The starting design is an 80-residue minibinder, modelled with two helices lying against its target, an NlpC/P60 domain-containing protein from Rubellimicrobium.

Target: MAQLGVVVSPSPWAQAYVGLPYILGVGECAHRAALVWRQEFGFEIEPPPAHGDMSVAQRHIEAELAKPEWVRVRRPLEGDGVVMWKGDRVCHVGVWVAPGHVLHCTRKDGMVLTPEEDLPSQGFRVFGYFRRQEQQPMAA

Starting binder: RRRRRRRRRRFRRRNRREFLRQLRQQYVAFGRIRRQIREQLEAAEARGDSDAVIERLRRRVARLDEDMQDVAELIRRLFQ

The predicted pose of the binder on its target:
């Protein structure tokens, strides 16, 4: 019989970050993505500056994505960066969480898990998915 | 001009209280995350997992400890 009522929940580790507040200057979207990457995926990005101004956020994101450690990918995997439009600027970032969720920090709600299909109703559109390349080969 | 200065002062006091509330909320949330990692570390130690696994978990705890110490210090400074 059909699998009615089966809910595919996002990866459990992500729930621990839900409820972190947006904090101007120190807890903005890139600060929170950097925290998640450090803690759950073991890599660090250059510490983000305060980026409450959308033009500053855009420049920071552009500078980070220019680094060779990031590769744009068509299909996201857990831990990939989700870079987003807000209005006419590419100025928002989150972390992709399987299946089909974005862990991100917004000024209104703080850190939340948002299904990708709900992003447009919150004013976001995906610009692209970006994967961190490892600095050393995987050990055999 | 005097009314503008009072509105700015009242606005800054509200923002300071909100900032403190946010920092305390962050401290609590970091504590929850650290507790989860400590549980993973204790289980890994009990299982005898590899040194690499244990060291990774210890590093994650240590980095959150540093972040929590920074938040606590900022909270302390804002009370002075």
């Amino acid at each position: 019989m059909a699998q009615l009522g089966v809910v595919v929940s996002p990866s459990p580790w992500a729930q621990a970050y839900v409820g972190l507040p947006y904090i101007l200057g120190v807890g903005e979207c890139a600060h929170r993505a950097a925290l998640v990457w450090r803690q759950e995926f073991g890599f660090e990005i250059e510490p983000p500056p305060a980026h409450g101004d959308m033009s500053v956020a855009q420049r920071h994101i552009e500078a980070e994505l220019a680094k060779p450690e990031w590769v744009r990918v068509r299909r996201p995997l857990e831990g990939d960066g989700v870079v987003m439009w807000k209005g006419d600027r590419v100025c928002h970032v989150g972390v992709w969480v399987a299946p089909g969720h974005v862990l991100h920090c917004t000024r209104k709600d703080g850190m939340v898990l948002t299904p990708e299909e709900d992003l447009p109703s919150q004013g976001f559109r995906v610009f692209g998915y970006f994967r961190r390349q490892e600095q050393q080969p995987m050990a055999a | 001009r005097r009314r503008r200065r009072r509105r700015r002062r009242r606005f800054r006091r509200r923002n300071r209280r909100e900032f403190l509330r946010q920092l305390r909320q962050q401290y609590v949330a970091f504590g929850r995350i650290r507790r989860q990692i400590r549980e993973q570390l204790e289980a890994a130690e009990a299982r005898g997992d590899s040194d690499a696994v244990i060291e990774r978990l210890r590093r994650r705890v240590a980095r959150l400890d540093e972040d929590m110490q920074d938040v606590a210090e900022l909270i302390r400074r804002l009370f002075q």

Helix 1 covers a largely hydrophobic stretch from target Ala16 to Ile23, while helix 2 brings mostly charged side chains to target Arg38, Gln39, Glu40 and Glu44. Every structure and binding effect here is a computational prediction, not a measurement. Each candidate adds binder mutations to the best design so far, the incumbent, and is compared with it.

The first candidate is Gln26Trp + Ala29Tyr + Ile33Tyr. Binder Gln26 hydrogen-bonds to target Arg32, Ala29 rests on target Leu20, and Ile33 lies against target Ala16 and Tyr17. It ranks far worse, with no reliable placement on the target. The aromatic rings probably crowd a close-fitting helix face.

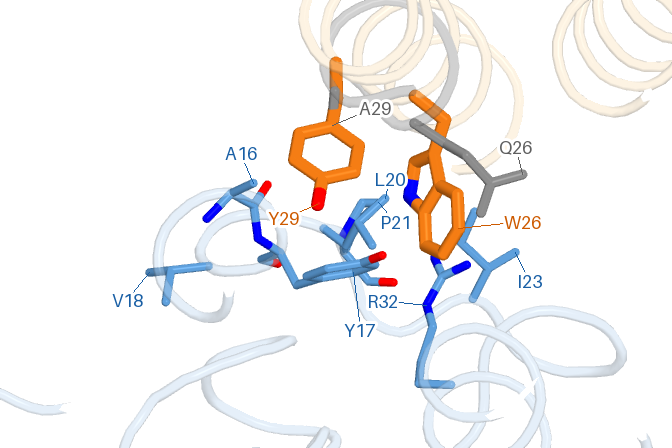
Gln26Trp and Ala29Tyr overlaid on the incumbent's pose near target Leu20 and Arg32, with old side chains gray, new ones orange and target residues blue. The close-ups each come from a single predicted structure, whose polar contacts are dashed; the discussion ignores those that don't recur across predictions.

Gln22Leu + Phe30Ser + Leu64Met changes a hydrogen bond partner of the target's Tyr22 backbone, a ring against target Leu20 and Leu35, and a leucine beside target Gln39. This is predicted to be very harmful, and the binding mode becomes uncertain. Serine likely leaves the two target leucines poorly covered.

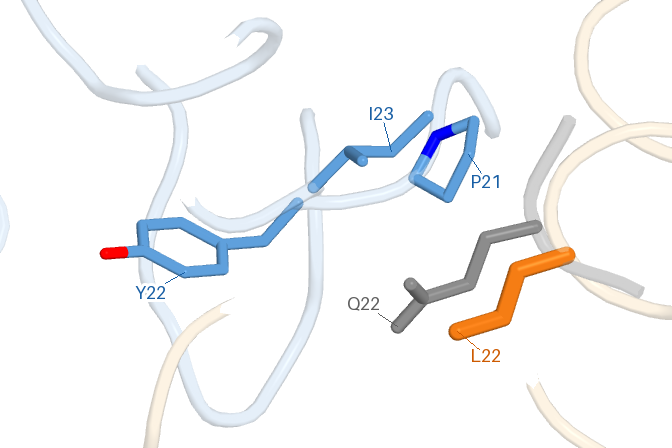
Gln22Leu overlaid on the incumbent's pose near target Pro21, Tyr22 and Ile23.

Arg6Asn + Glu73Arg + Leu74Met involves residues with no consistent target contact. The candidate ranks higher and becomes the incumbent, carrying all three forward. Met74 only grazes target Val26, so contacts offer little explanation.

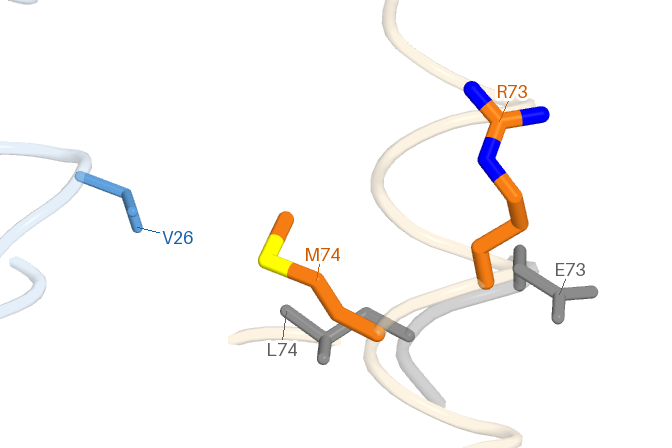
Leu74Met and Glu73Arg, shown with target Val26.

Next comes Leu23Ala + Ala29Arg + Phe30Met. Binder Leu23 brushes target Ile23, while Ala29 and Phe30 share target Leu20. The result ranks far lower and has no dependable pose. A long, charged arginine may fit poorly where alanine meets a hydrophobic surface.

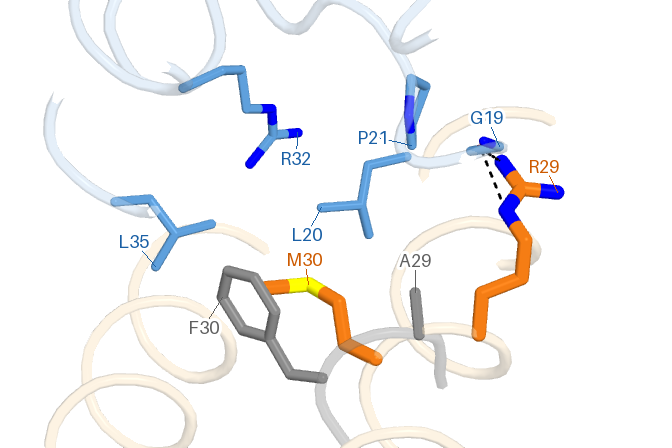
Phe30Met and Ala29Arg near target Leu20 and Leu35.

In Phe19Arg + Gln22Glu + Leu64Ile, the first two original residues lean on target Ile23 and the third on target Gln39. The candidate is predicted to bind much more weakly. Arg19 trades Ile23 for a hydrogen bond to the target's Leu24 backbone, Glu22 loses the Tyr22 bond, and Ile64 makes only glancing contacts. Lost packing is a plausible cause.

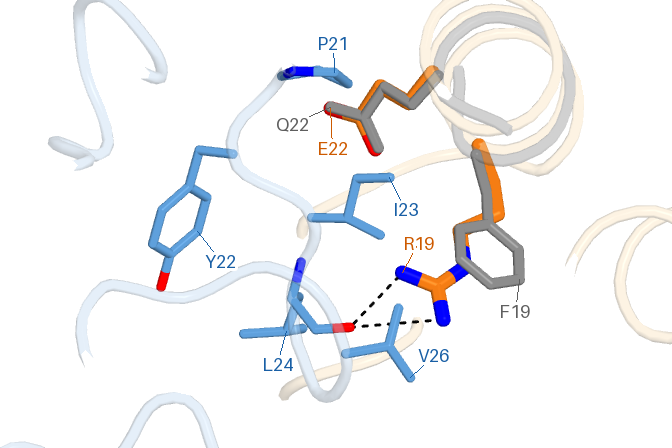
Gln22Glu and Phe19Arg near target Tyr22, Ile23 and Leu24.

Gln25Tyr + Arg60Lys + Leu64Pro alters a polar network: binder Gln25 hydrogen-bonds to the target's Gly19 backbone, Arg60 binds target Gln39 and Glu40, and Leu64 also meets Gln39. It ranks far worse, without a trustworthy pose. Proline tends to disrupt helices, and lysine may not reproduce arginine's hydrogen bonds.

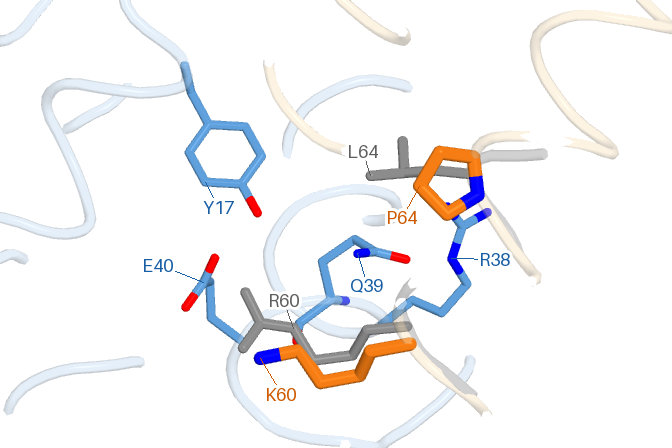
Arg60Lys and Leu64Pro overlaid on the incumbent's pose near target Gln39 and Glu40.

Phe30Tyr + Arg56Lys + Leu64Gln replaces the ring on target Leu20 and Leu35, a hydrogen bond donor to the target's Glu40 backbone, and the leucine against Gln39. It underperforms badly in silico. Tyr30 hydrogen-bonds to target Arg32 but leaves Leu35, Lys56 loses Glu40, and Gln64 hydrogen-bonds to Gln39. The new bonds apparently cannot repay the lost nonpolar contact.

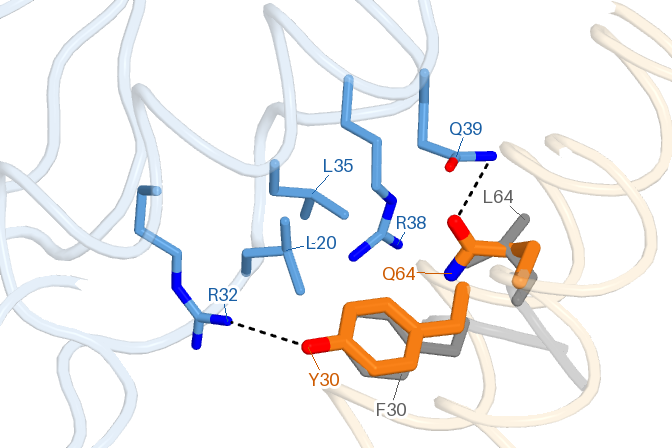
Phe30Tyr and Leu64Gln near target Leu20, Arg32, Leu35 and Gln39.

With Arg32Leu + Ile37His + Arg56Asp, the two binder arginines being replaced bond to the target backbone at Ala16 and Glu40, and Ile37 skims target Gln39. The set is predicted to be harmless, ranking about level, and the incumbent stays. Both backbone bonds disappear, but His37 hydrogen-bonds to Gln39 and Glu40, and binder Gln36 settles against target Trp13. Either those bonds matter little or the gains offset them.

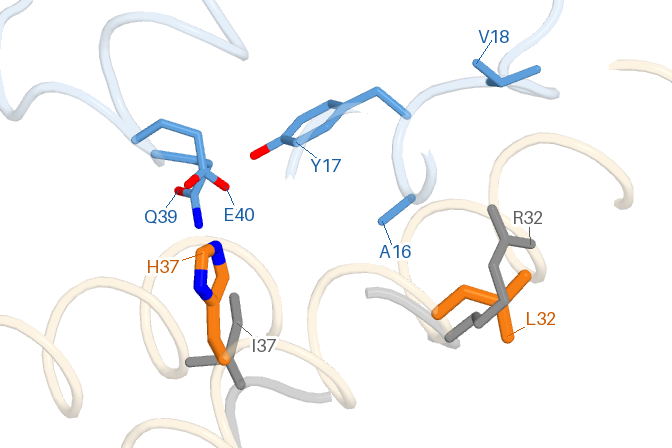
Ile37His and Arg32Leu near target Ala16, Gln39 and Glu40.

Val28Arg + Arg63Tyr + Asp67Leu changes a noncontacting valine along with binder Arg63 and Asp67, which form salt bridges to target Glu44 and Arg38, respectively. It ranks lower. Tyr63 lies against Arg38 and Gln39, Leu67 just reaches target Leu35, and binder Phe30 loses Leu35. Removing both salt bridges probably costs more than relieving the repulsion between Arg63 and Arg38 returns.

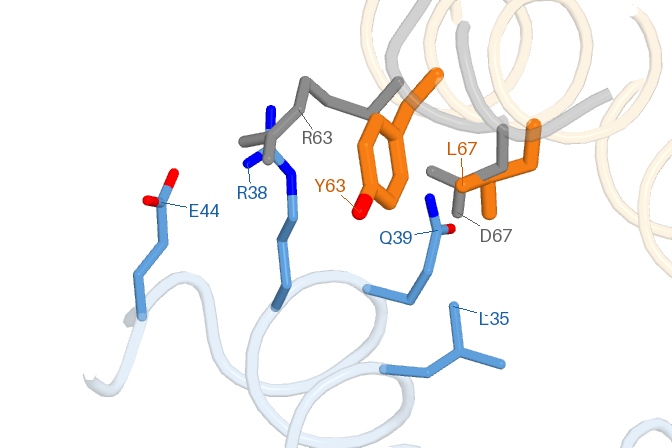
Arg63Tyr and Asp67Leu near target Arg38 and Glu44.

Then there is Phe19Leu + Phe30Trp + Gln36Arg, whose original residues meet target Ile23, the Leu20 and Leu35 pair, and, faintly, Ala16. Predicted binding is much weaker. Trp30 keeps both leucines and Arg36 gains target Trp13 and a salt bridge to Glu40, but Leu19 scarcely reaches Ile23, and binder Arg32 and Arg56 lose their backbone bonds. The larger ring may shift the fit.

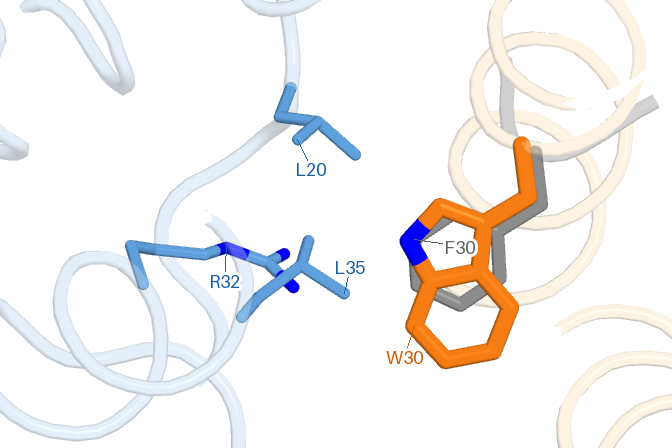
Phe30Trp near target Leu20, Arg32 and Leu35.

Phe19Arg + Leu23Trp + Arg60Val swaps two binder residues near target Ile23 and the arginine holding target Gln39 and Glu40. It ranks far worse, and its position is unresolved. Valine cannot make arginine's side-chain bonds, so both helices may lose their grip together.

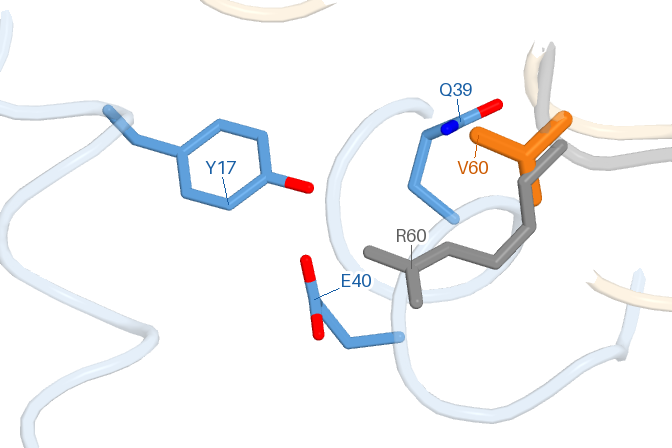
Arg60Val overlaid on the incumbent's pose near target Gln39 and Glu40.

In Gln26Glu + Ile37Val + Glu45Gln, binder Gln26 sits on target Pro21 and Ile23 while hydrogen-bonding to target Arg32; Ile37 grazes Gln39, and Glu45 has no lasting contact. The candidate is predicted to bind more tightly and becomes the incumbent. Glu26 keeps the packing and forms a salt bridge with Arg32, and binder Arg60 adds a hydrogen bond to Gln39. A matching charge in nearly the same shape is the likeliest explanation, though it is not isolated.

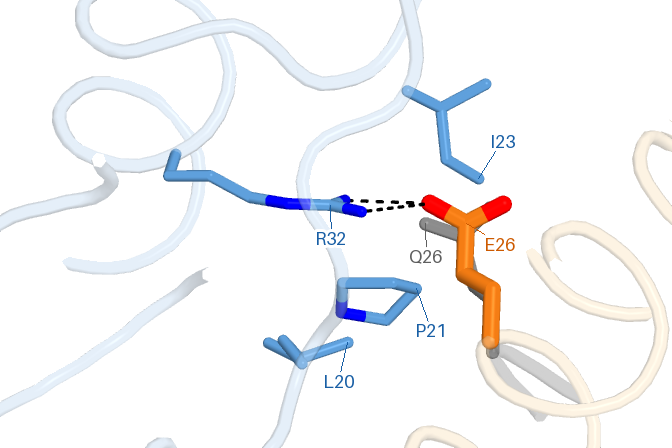
Gln26Glu near target Pro21, Ile23 and Arg32.

Gln25Leu + Ile33Trp + Arg63Lys acts on the binder's contacts with target Gly19, with Ala16 and Tyr17, and with Glu44. It is predicted to be very harmful, and no convincing complex emerges. Leucine cannot make the Gly19 hydrogen bond, and tryptophan may be too bulky for isoleucine's place.

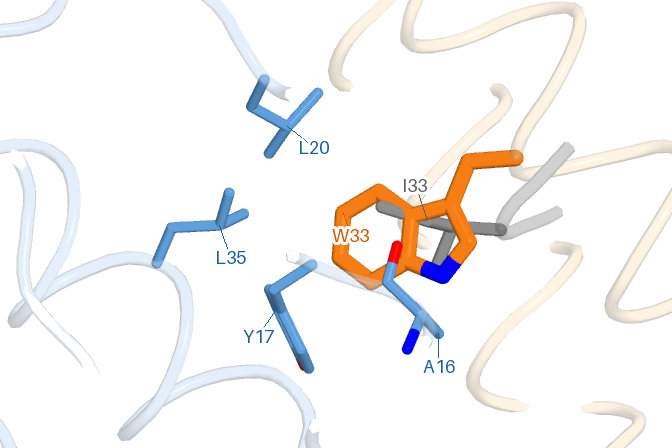
Ile33Trp near target Ala16, Tyr17 and Leu20.

Gln22Ala + Glu26Gln + Ala72Leu changes a glutamine now touching only target Ile23, the glutamate paired with target Arg32, and an alanine off the interface. It underperforms in silico. Ala22 contacts target Pro21 and Ile23, Gln26 returns to a plain hydrogen bond, and binder Gln25 loses its Gly19 bond. This fits a preference for charge at position 26, although the other mutations could contribute.

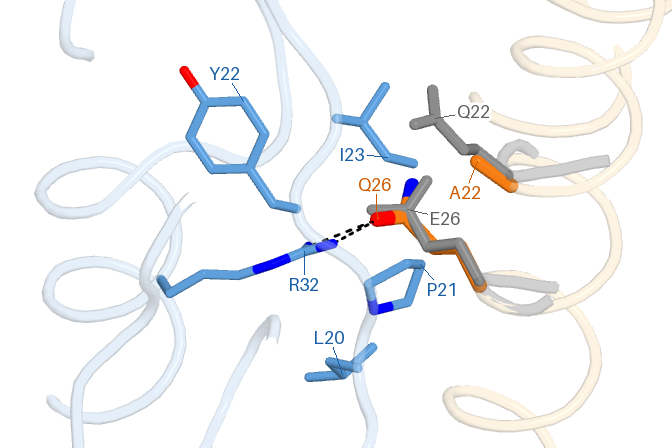
Glu26Gln and Gln22Ala near target Pro21, Ile23 and Arg32.

Gln22Phe + Ala29Leu + Ile33Trp enlarges the binder residues facing target Ile23, Leu20 and Tyr17. It ranks far lower, with no credible docking. Every candidate that enlarges position 29 or 33 loses its pose, suggesting little spare room there.

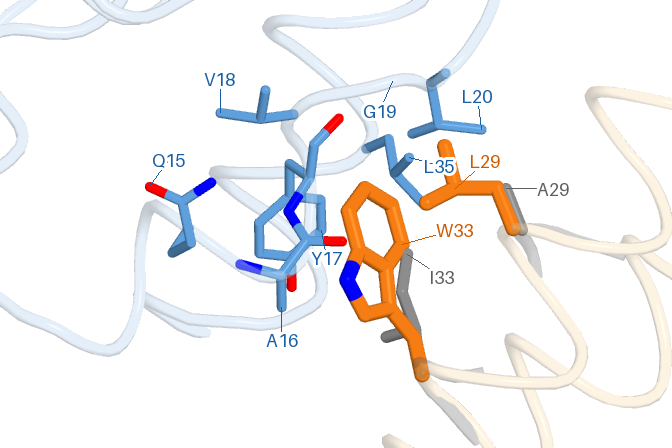
Ile33Trp and Ala29Leu overlaid on the incumbent's pose near target Ala16, Tyr17 and Leu20.

Gln25Leu + Arg56Phe + Leu64Ser replaces the partners of target Gly19, Glu40 and Gln39. It is predicted to bind far more weakly. Leu25 keeps target Pro21 but not the Gly19 bond, Phe56 rests on target Gly42, Ser64 hardly reaches Gln39, and binder Arg60 loses hydrogen bonds to Gln39. Since Arg56 was replaced earlier without net cost, positions 25 and 64 are the stronger suspects.

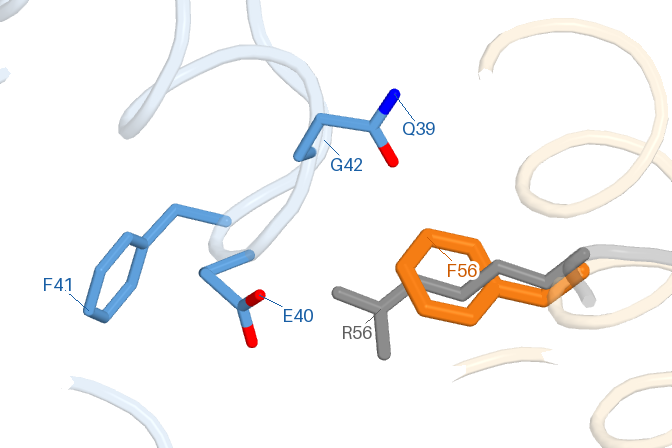
Arg56Phe near target Glu40 and Gly42.

The best design overall carries Arg6Asn + Gln26Glu + Ile37Val + Glu45Gln + Glu73Arg + Leu74Met. It ranks better than the start, and its interface is predicted with confidence.

Final binder: RRRRRNRRRRFRRRNRREFLRQLRQEYVAFGRIRRQVREQLEAAQARGDSDAVIERLRRRVARLDEDMQDVARMIRRLFQ

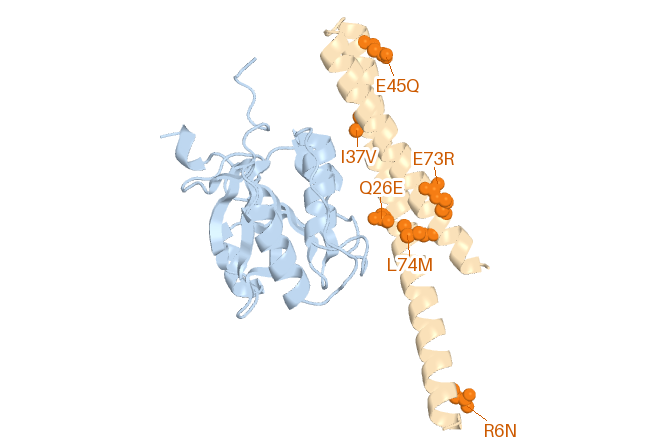
The final complex, with the target pale blue, the binder pale orange and side chains that differ from the start as orange spheres.

Because mutations always come in groups, the lessons for single positions are inferences. On helix 1, the predictions favor a snug nonpolar face: Phe19 on target Ile23, a small Ala29 on Leu20, Phe30 across Leu20 and Leu35, and Ile33 against Ala16 and Tyr17. Alongside these, they favor Gln25 to bond with the target's Gly19 backbone and an acidic Glu26 opposite target Arg32.

On helix 2, they favor Arg60 at target Gln39 and Glu40, Leu64 against Gln39, and the complementary charges of Arg63 and Asp67 facing target Glu44 and Arg38. Binder Arg32 and Arg56 look more negotiable. They disfavor extra bulk at positions 29 and 33, any tested replacement of Phe30 or Leu64, and giving up close packing or salt bridges for new contacts elsewhere.